# Antibody swaps against a LAGLIDADG homing endonuclease

The target is a homing endonuclease LAGLIDADG domain-containing protein from Alphaproteobacteria.

Target sequence: MSISLKGPHALSFDALQRVLPKGRTGIFALGYVDSDGRFRVQSVGRDDYDVRARLSELIGSSTMFKFAVMPGSREAFEEECALFHQLRPPSTIIHPVRPRGTNWQCPHCLQLSL

Starting antibody Fv, numbered sequentially along each chain: VH: EVQLVESGGGLIQPGGSLRLSCAASGLTLSDKAISWVRQAPGKGLEWVSVIFLKNITDYADSVKGRFTISRDNSKNTLYLQMNSLRAEDTAVYYCARLYGYFDSWGQGTLVTVSS VL: DIQMTQSPSSLSASVGDRVTITCQASQDLLGDVNWYQQKPGKAPKLLIYDTDTLYTGVPSRFSGSGSGTDFTFTISSLQPEDIATYYCQQLGDNSITFGQGTRLEIK

A model of the two together, with the target as the first chain:
Amino acid sequence: MSISLKGPHALSFDALQRVLPKGRTGIFALGYVDSDGRFRVQSVGRDDYDVRARLSELIGSSTMFKFAVMPGSREAFEEECALFHQLRPPSTIIHPVRPRGTNWQCPHCLQLSL
Amino acid sequence: EVQLVESGGGLIQPGGSLRLSCAASGLTLSDKAISWVRQAPGKGLEWVSVIFLKNITDYADSVKGRFTISRDNSKNTLYLQMNSLRAEDTAVYYCARLYGYFDSWGQGTLVTVSS
Amino acid sequence: DIQMTQSPSSLSASVGDRVTITCQASQDLLGDVNWYQQKPGKAPKLLIYDTDTLYTGVPSRFSGSGSGTDFTFTISSLQPEDIATYYCQQLGDNSITFGQGTRLEIK
């Protein structure tokens, strides 16, 4: 089980600045709240440097987001992979890409890491 | 190195139209939020428009309905279509990446709206 | 829209002086303020983002602080190359706004 994501929150400048610390590595899920009040994931992602800044570039792509701050890029990559495999988000069809210069492997891909 | 280069500025009469371009190198515009920011001669900076990753756009109230931001990902180029130009639109127009802050700026292109 | 008011609008200081510029928001900001330097005839350049974080390559004599409505930008020891106009900037759901600018000159 991947870590719990915080949220959902409106994907907006004000909400991002209120709930996310600056300059942190993190992972996120974008989506919407359905008529039953459940958060429906449309896509997942990460940012290795500033997840708040990255999410601000995605304003308008979804109404809501969830997030988790990560201790570093390896943890963020591995958790992004976990979210990708567990949630199978309909708008994220490309497997997460490891940071340049690393040999990190998705912990959930045996054959799909090709 | 990231470079943003604006072009298309010039002298135009009120009511006229002009299209500005911002050519990018060292970054991929389709993966970025990019803004236009302007500066009237001797005045401060004023945000004009932004385009986000999924081509979602927003505009300052002063330009809504007259200006349209767009981009051509195959040319890695941002555009600002300016219609119904007014004297108060006279400014240097910059394109700038918005990443929670404006971290990369072009050198600007001057638009002068004068009879 | 949130208005950002800088003080002073201009100042003169000597090399080596501590220079302080303030930026006041018309309402409490939930977020941070960014600071830019603009030299005559040039594009703005980011110095401080998210209130107090130095952008890559910016000299350590520049610093920022603040929260809510009151934000401060400081040059600890003014250098000749610091002659410029300085702008604060906020972003929020209703607006992206810059302060009016503070023109800094050397005595």

The interfaces here are predicted structures, and every change in binding is a computer model's estimate, not a measurement.

## Loops facing E57 and its neighbours

Trial 1 makes the swaps H:A33S, H:Y99R and L:D93G (H: and L: mark the antibody's heavy and light chains, and unprefixed residues are the target's). Together they are predicted to be helpful, and this becomes the best design so far. In CDR-H3, H:Y99 hydrogen bonds to D47 and lies against D50, A53, R54 and E57, whereas arginine trades all that for a salt bridge to E57. H:S33, in CDR-H1, gives up alanine's packing and backbone hydrogen bond with E57 and only grazes I59. In CDR-L3, glycine loses aspartate's hydrogen bonds to S12 and the target backbone, but keeps its own backbone bond to D14 and removes a negative charge beside it.

Nearby, H:D31 lets go of R54, while H:L53 gains contact with G60 and S61 and a backbone hydrogen bond to I59. Better charge matching at E57 and D14 may explain the gain, though no single swap can be credited.

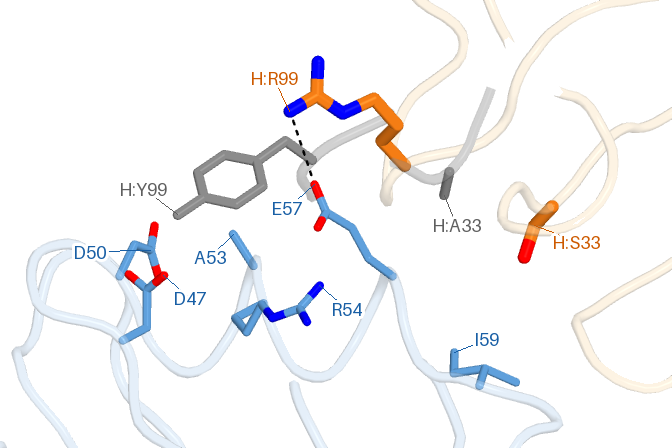
H:Y99R and H:A33S near D47, D50, A53, R54, E57 and I59, with old side chains in gray, new ones in orange and target residues in blue. Each close-up shows one of several predicted models, with close polar atoms joined by dashes; the description keeps to bonds found in a majority of the models.

Trial 2 combines H:L53I, L:L30F and L:D50L. The set is predicted to be very harmful and is dropped. Before the swaps, H:L53 in CDR-H2 rests against L58, G60 and S61, L:L30 in CDR-L1 leans on R18, and L:D50 in CDR-L2 contacts K22 and forms a salt bridge with R52. Leucine cannot supply that charge, but the variant has no reliable placement on the target, so the damage cannot be traced to any one contact.

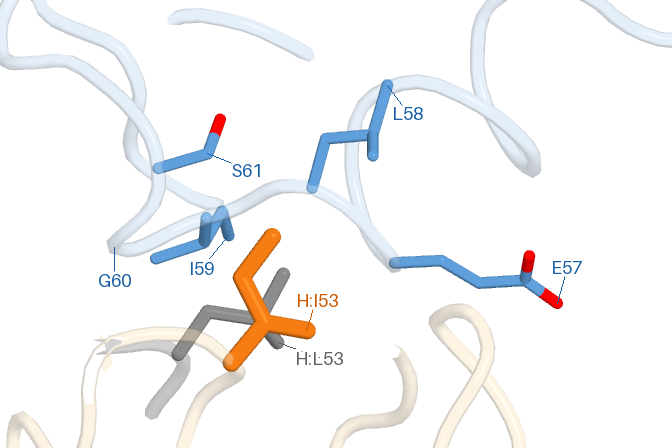
H:L53I beside target residues E57 to S61.

## CDR-H1 and the loops near R18

Trial 3 tests L:L30H alone, which is predicted to be helpful and is carried forward. Leucine sits against R18, while histidine only brushes Q17 and R18. A polar ring may suit these polar helix residues better than a hydrocarbon side chain, but the contacts themselves do not explain the gain.

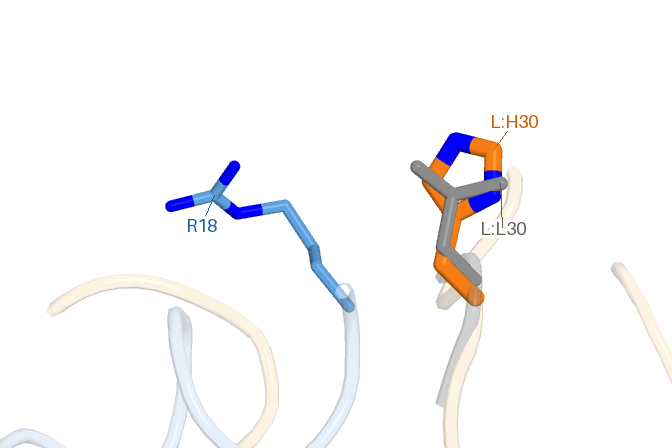
L:L30H next to R18.

In trial 4, H:D31P is predicted to be harmful, so aspartate stays. Both residues make only a glancing contact with E57. Proline restricts the backbone and lacks an amide hydrogen, so the cost may lie in the shape of CDR-H1.

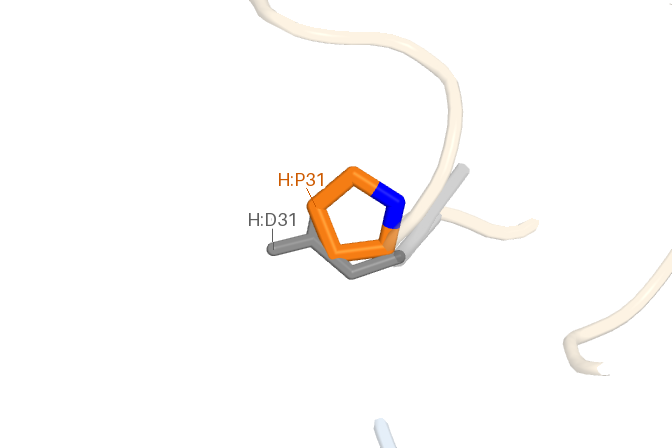
H:D31P, with no target residue close enough to be drawn.

Trial 5 brings together L:H30G, L:G92S and L:N94Y, and the prediction is that they are very harmful. None is kept. Glycine at L:30 loses the light touch on R18, serine at L:92 loses the one on Q17, and neither residue at L:94 holds a stable contact with the target. H:R99 adds some packing against E57. These small shifts do not account for so large a loss, although adding a glycine to one loop and removing one from another could alter the shape of both.

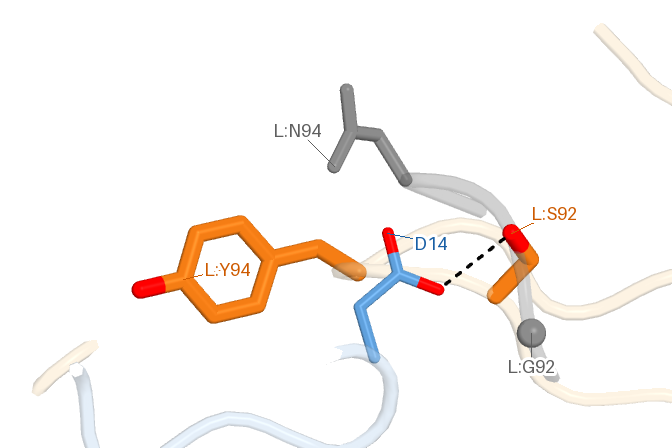
L:N94Y and L:G92S near D14, with the old binder laid onto the new pose.

## CDR-H2 along L58 to S61

Trial 6 makes the single swap H:L53V. It is predicted to be very harmful, and leucine is retained. Valine still meets G60 and S61, but loses L58 and the backbone-to-backbone hydrogen bond with I59. It is shorter than leucine and branches at the beta carbon, right beside the main chain, which may both limit its reach and hinder the two backbones from pairing.

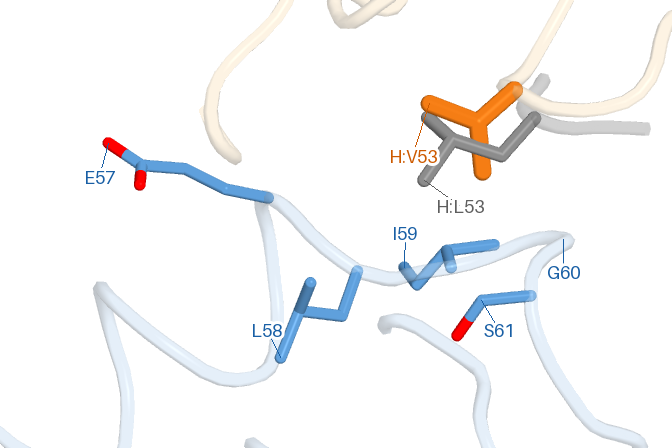
H:L53V beside target residues E57 to S61.

For trial 7, H:L53P is paired with L:L91H. This too is predicted to be very harmful and is discarded. The model cannot place the variant with confidence, so the new contacts are unknown. Proline could disturb the backbone pairing with I59, and histidine puts a polar ring where L:L91 of CDR-L3 makes a hydrophobic contact with F13. Either or both could be responsible.

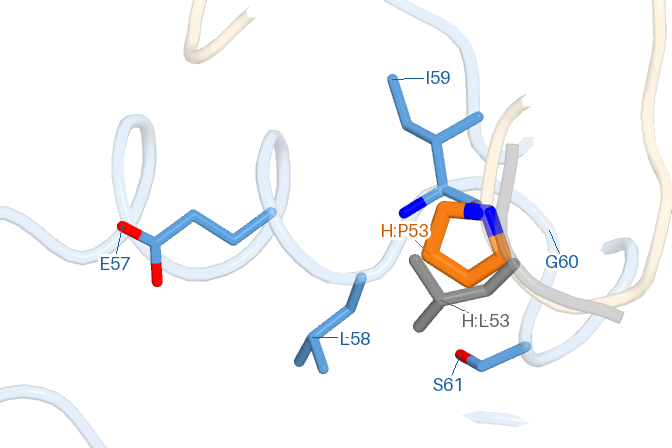
H:L53P near E57 to S61, with the variant laid onto the earlier design's pose.

## CDR-L2 at K22 and R52

Trial 8 introduces L:T53D and L:N94Y, a pair predicted to be harmless but no improvement, so the best design so far stands. Threonine in CDR-L2 hardly reaches K22, whereas aspartate forms a salt bridge with it. L:Y94, like the asparagine it replaces, finds no lasting partner. The new bridge may add little, or the tyrosine may offset it.

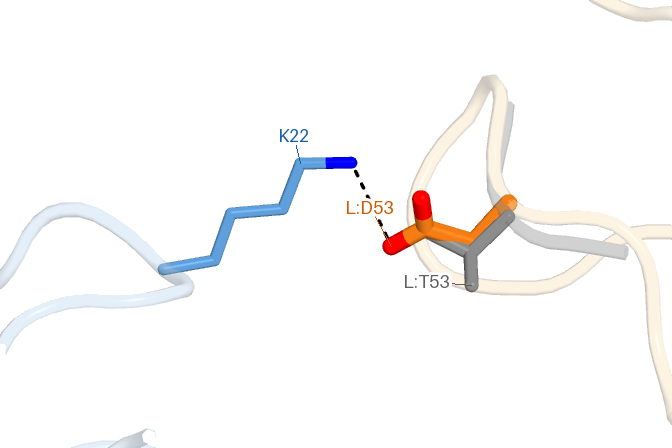
L:T53D next to K22.

Trial 9 swaps in L:D50Y and L:L91Q. The combination is predicted to be harmful and is set aside. Tyrosine keeps the backbone hydrogen bond and packing with K22 and removes a like charge near the target's D50, but it merely lies against R52, where aspartate makes a salt bridge. L:Q91 stays against F13 and adds a hydrogen bond to Q17. The lost bridge is a plausible cause, though a more polar neighbour for F13 may also cost something.

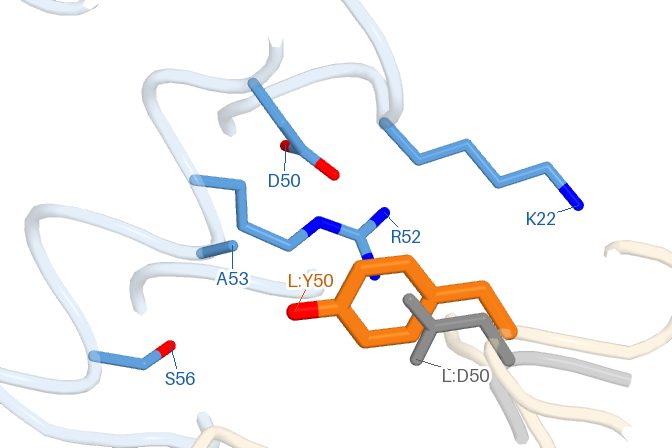
L:D50Y among target residues K22, D50, R52, A53 and S56.

## Around F13 and the basic patch

In trial 10, the swaps H:F52I, H:L53Y and L:D32P are predicted to be very harmful and are not adopted. No trustworthy pose emerges. In the best design so far, H:F52 spans F13 and I59, H:L53 pairs with the backbone of I59, and L:D32 in CDR-L1 has a salt bridge to R52 and a backbone hydrogen bond to Q17. The swaps remove an aromatic ring, enlarge its neighbour and delete a charge all at once, so their effects cannot be separated.

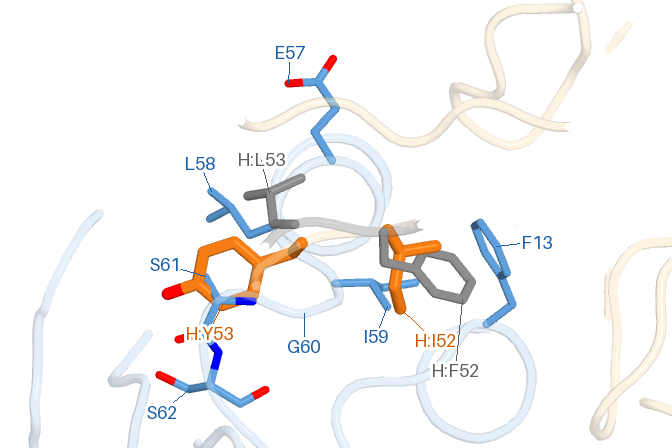
H:L53Y and H:F52I near F13 and E57 to S62, with the variant laid onto the earlier design's pose.

Trial 11 changes one CDR-L2 residue, L:D52V, with an effect predicted to be harmful. The aspartate stays. Its salt bridge to K22 gives way to a faint contact from valine, suggesting that this lysine is better met by a negative charge than by a small hydrophobic group.

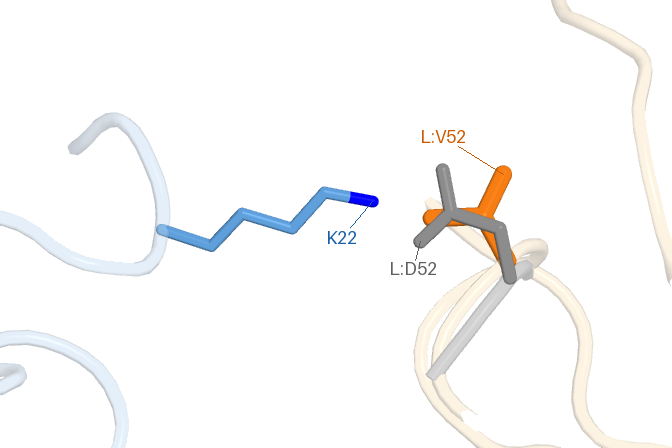
L:D52V next to K22.

The swap in trial 12, L:D32N, is also predicted to be harmful and is left behind. Asparagine reduces the salt bridge with R52 to a hydrogen bond. It still touches Q17 but loses its backbone hydrogen bond there, while L:L91 gains one. Since asparagine is nearly the same shape as aspartate, the missing charge is the likeliest explanation.

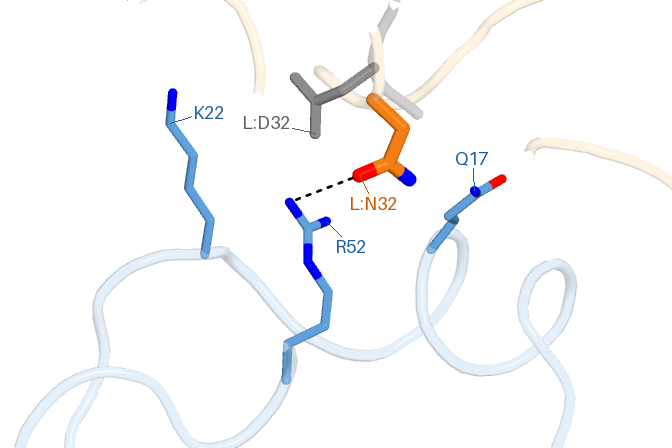
L:D32N among Q17, K22 and R52.

## CDR-H2 and the surrounding loops

Trial 13 joins H:F52L with H:L53P. The pair is predicted to be very harmful, and neither swap survives. The variant's position on the target is too uncertain for its contacts to be read. Leucine offers F13 and I59 less surface than phenylalanine does, and proline may distort the stretch that pairs with I59, but these remain guesses.

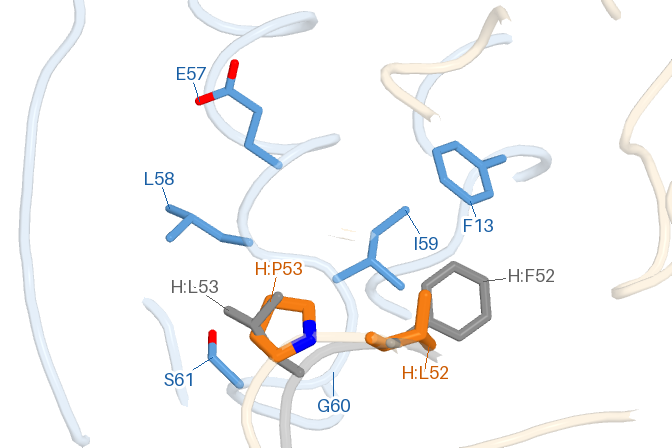
H:L53P and H:F52L near F13 and E57 to S61.

Trial 14 isolates H:L53I. On its own it is predicted to be harmful, though less so than valine, and it is not kept. Isoleucine preserves the contacts with L58, G60 and S61, yet the backbone hydrogen bond to I59 disappears. Both beta-branched residues lose that bond, and valine also loses L58. This suggests that leucine's length and its unbranched beta carbon each matter.

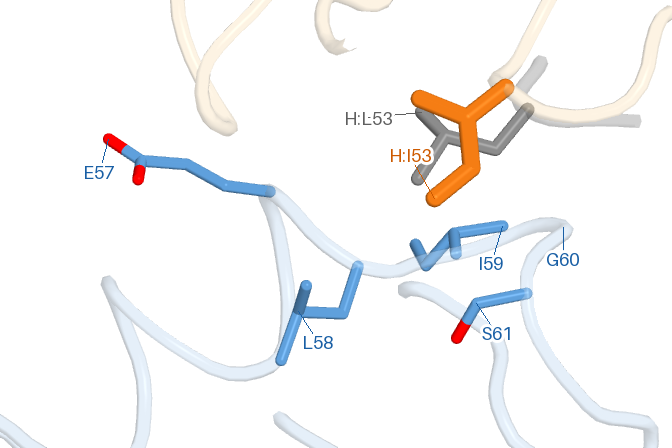
H:L53I beside target residues E57 to S61.

Trial 15 combines H:I56L, H:L98T and L:G93S. They are predicted to be harmless, with no clear gain, and the best design so far is unchanged. H:L56 in CDR-H2 still covers G60, H:T98 in CDR-H3 still meets F13, and L:S93 skims D14 as glycine does. H:L53 picks up packing with I59, and L:L91 with Q17. Each swapped position keeps its partner, which fits the level outcome.

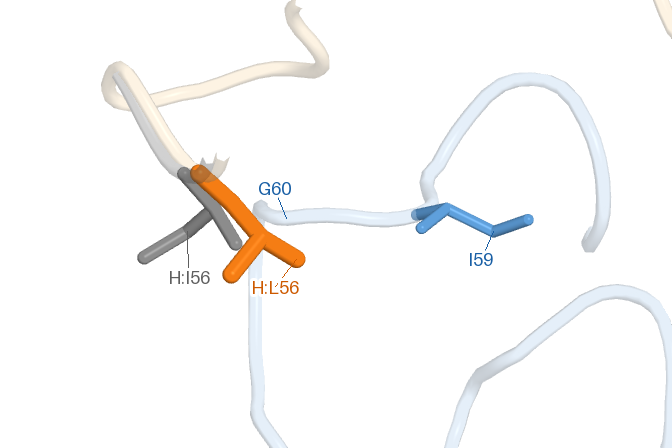
H:I56L near I59 and G60.

Trial 16 pairs H:I56V with L:T53D. The two are predicted to be helpful and are carried forward. Valine maintains the contact with G60 using a smaller side chain, and aspartate again turns a marginal contact with K22 into a salt bridge. That bridge is the visible gain, but L:T53D brought no net benefit alongside L:N94Y in trial 8, so the credit belongs to the pair.

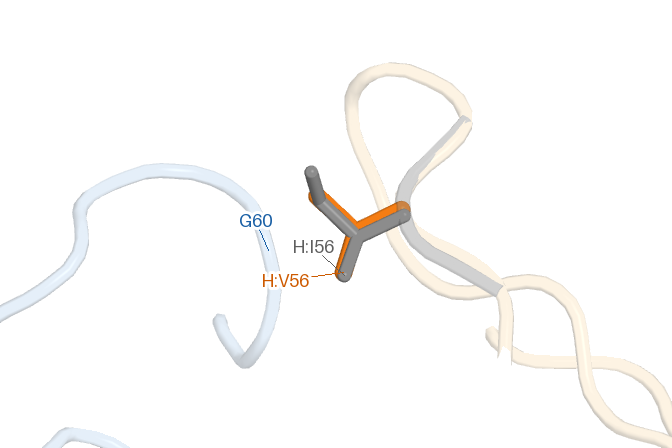
H:I56V next to G60.

## The whole interface

The best design overall comes from trial 16 and carries H:A33S, H:I56V, H:Y99R, L:L30H, L:T53D and L:D93G. Its modelled interface is confident, and it is predicted to bind far better than the starting antibody.

Final sequence: VH: EVQLVESGGGLIQPGGSLRLSCAASGLTLSDKSISWVRQAPGKGLEWVSVIFLKNVTDYADSVKGRFTISRDNSKNTLYLQMNSLRAEDTAVYYCARLRGYFDSWGQGTLVTVSS VL: DIQMTQSPSSLSASVGDRVTITCQASQDLHGDVNWYQQKPGKAPKLLIYDTDDLYTGVPSRFSGSGSGTDFTFTISSLQPEDIATYYCQQLGGNSITFGQGTRLEIK

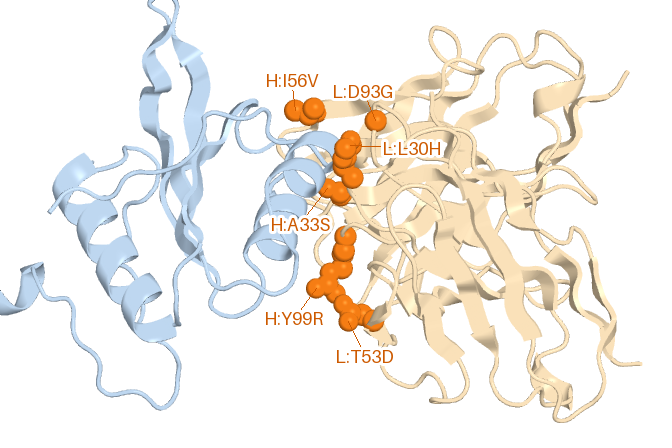
The final complex, with the target in pale blue, the binder in pale orange and side chains that differ from the start as orange spheres.

The predictions favor an acidic light-chain surface facing K22 and R52. L:D32 and L:D50 pair with R52, while L:D52 and L:D53 pair with K22. Single swaps support keeping the charge at L:32 and L:52 most directly. At L:30 they favor histidine over leucine, and in the final model it rests against R18 and hydrogen bonds to it.

Opposite the target's acidic residues, the favored design places H:R99 at E57 and a small, uncharged residue at L:93 beside D14, although these arrived together. F13 is surrounded by the hydrophobic H:F52, H:L98 and L:L91, with threonine tolerated at H:98 in one combination.

Along L58 to S61, the predictions favor leucine at H:53, which combines side-chain packing with a backbone hydrogen bond to I59. Beside it, H:K54 bonds to the backbone of S61, and an aliphatic residue at H:56 covers G60. The changes they most clearly disfavor are beta-branched residues at H:53, proline at H:31, and neutral replacements for the aspartates that meet the target's basic patch.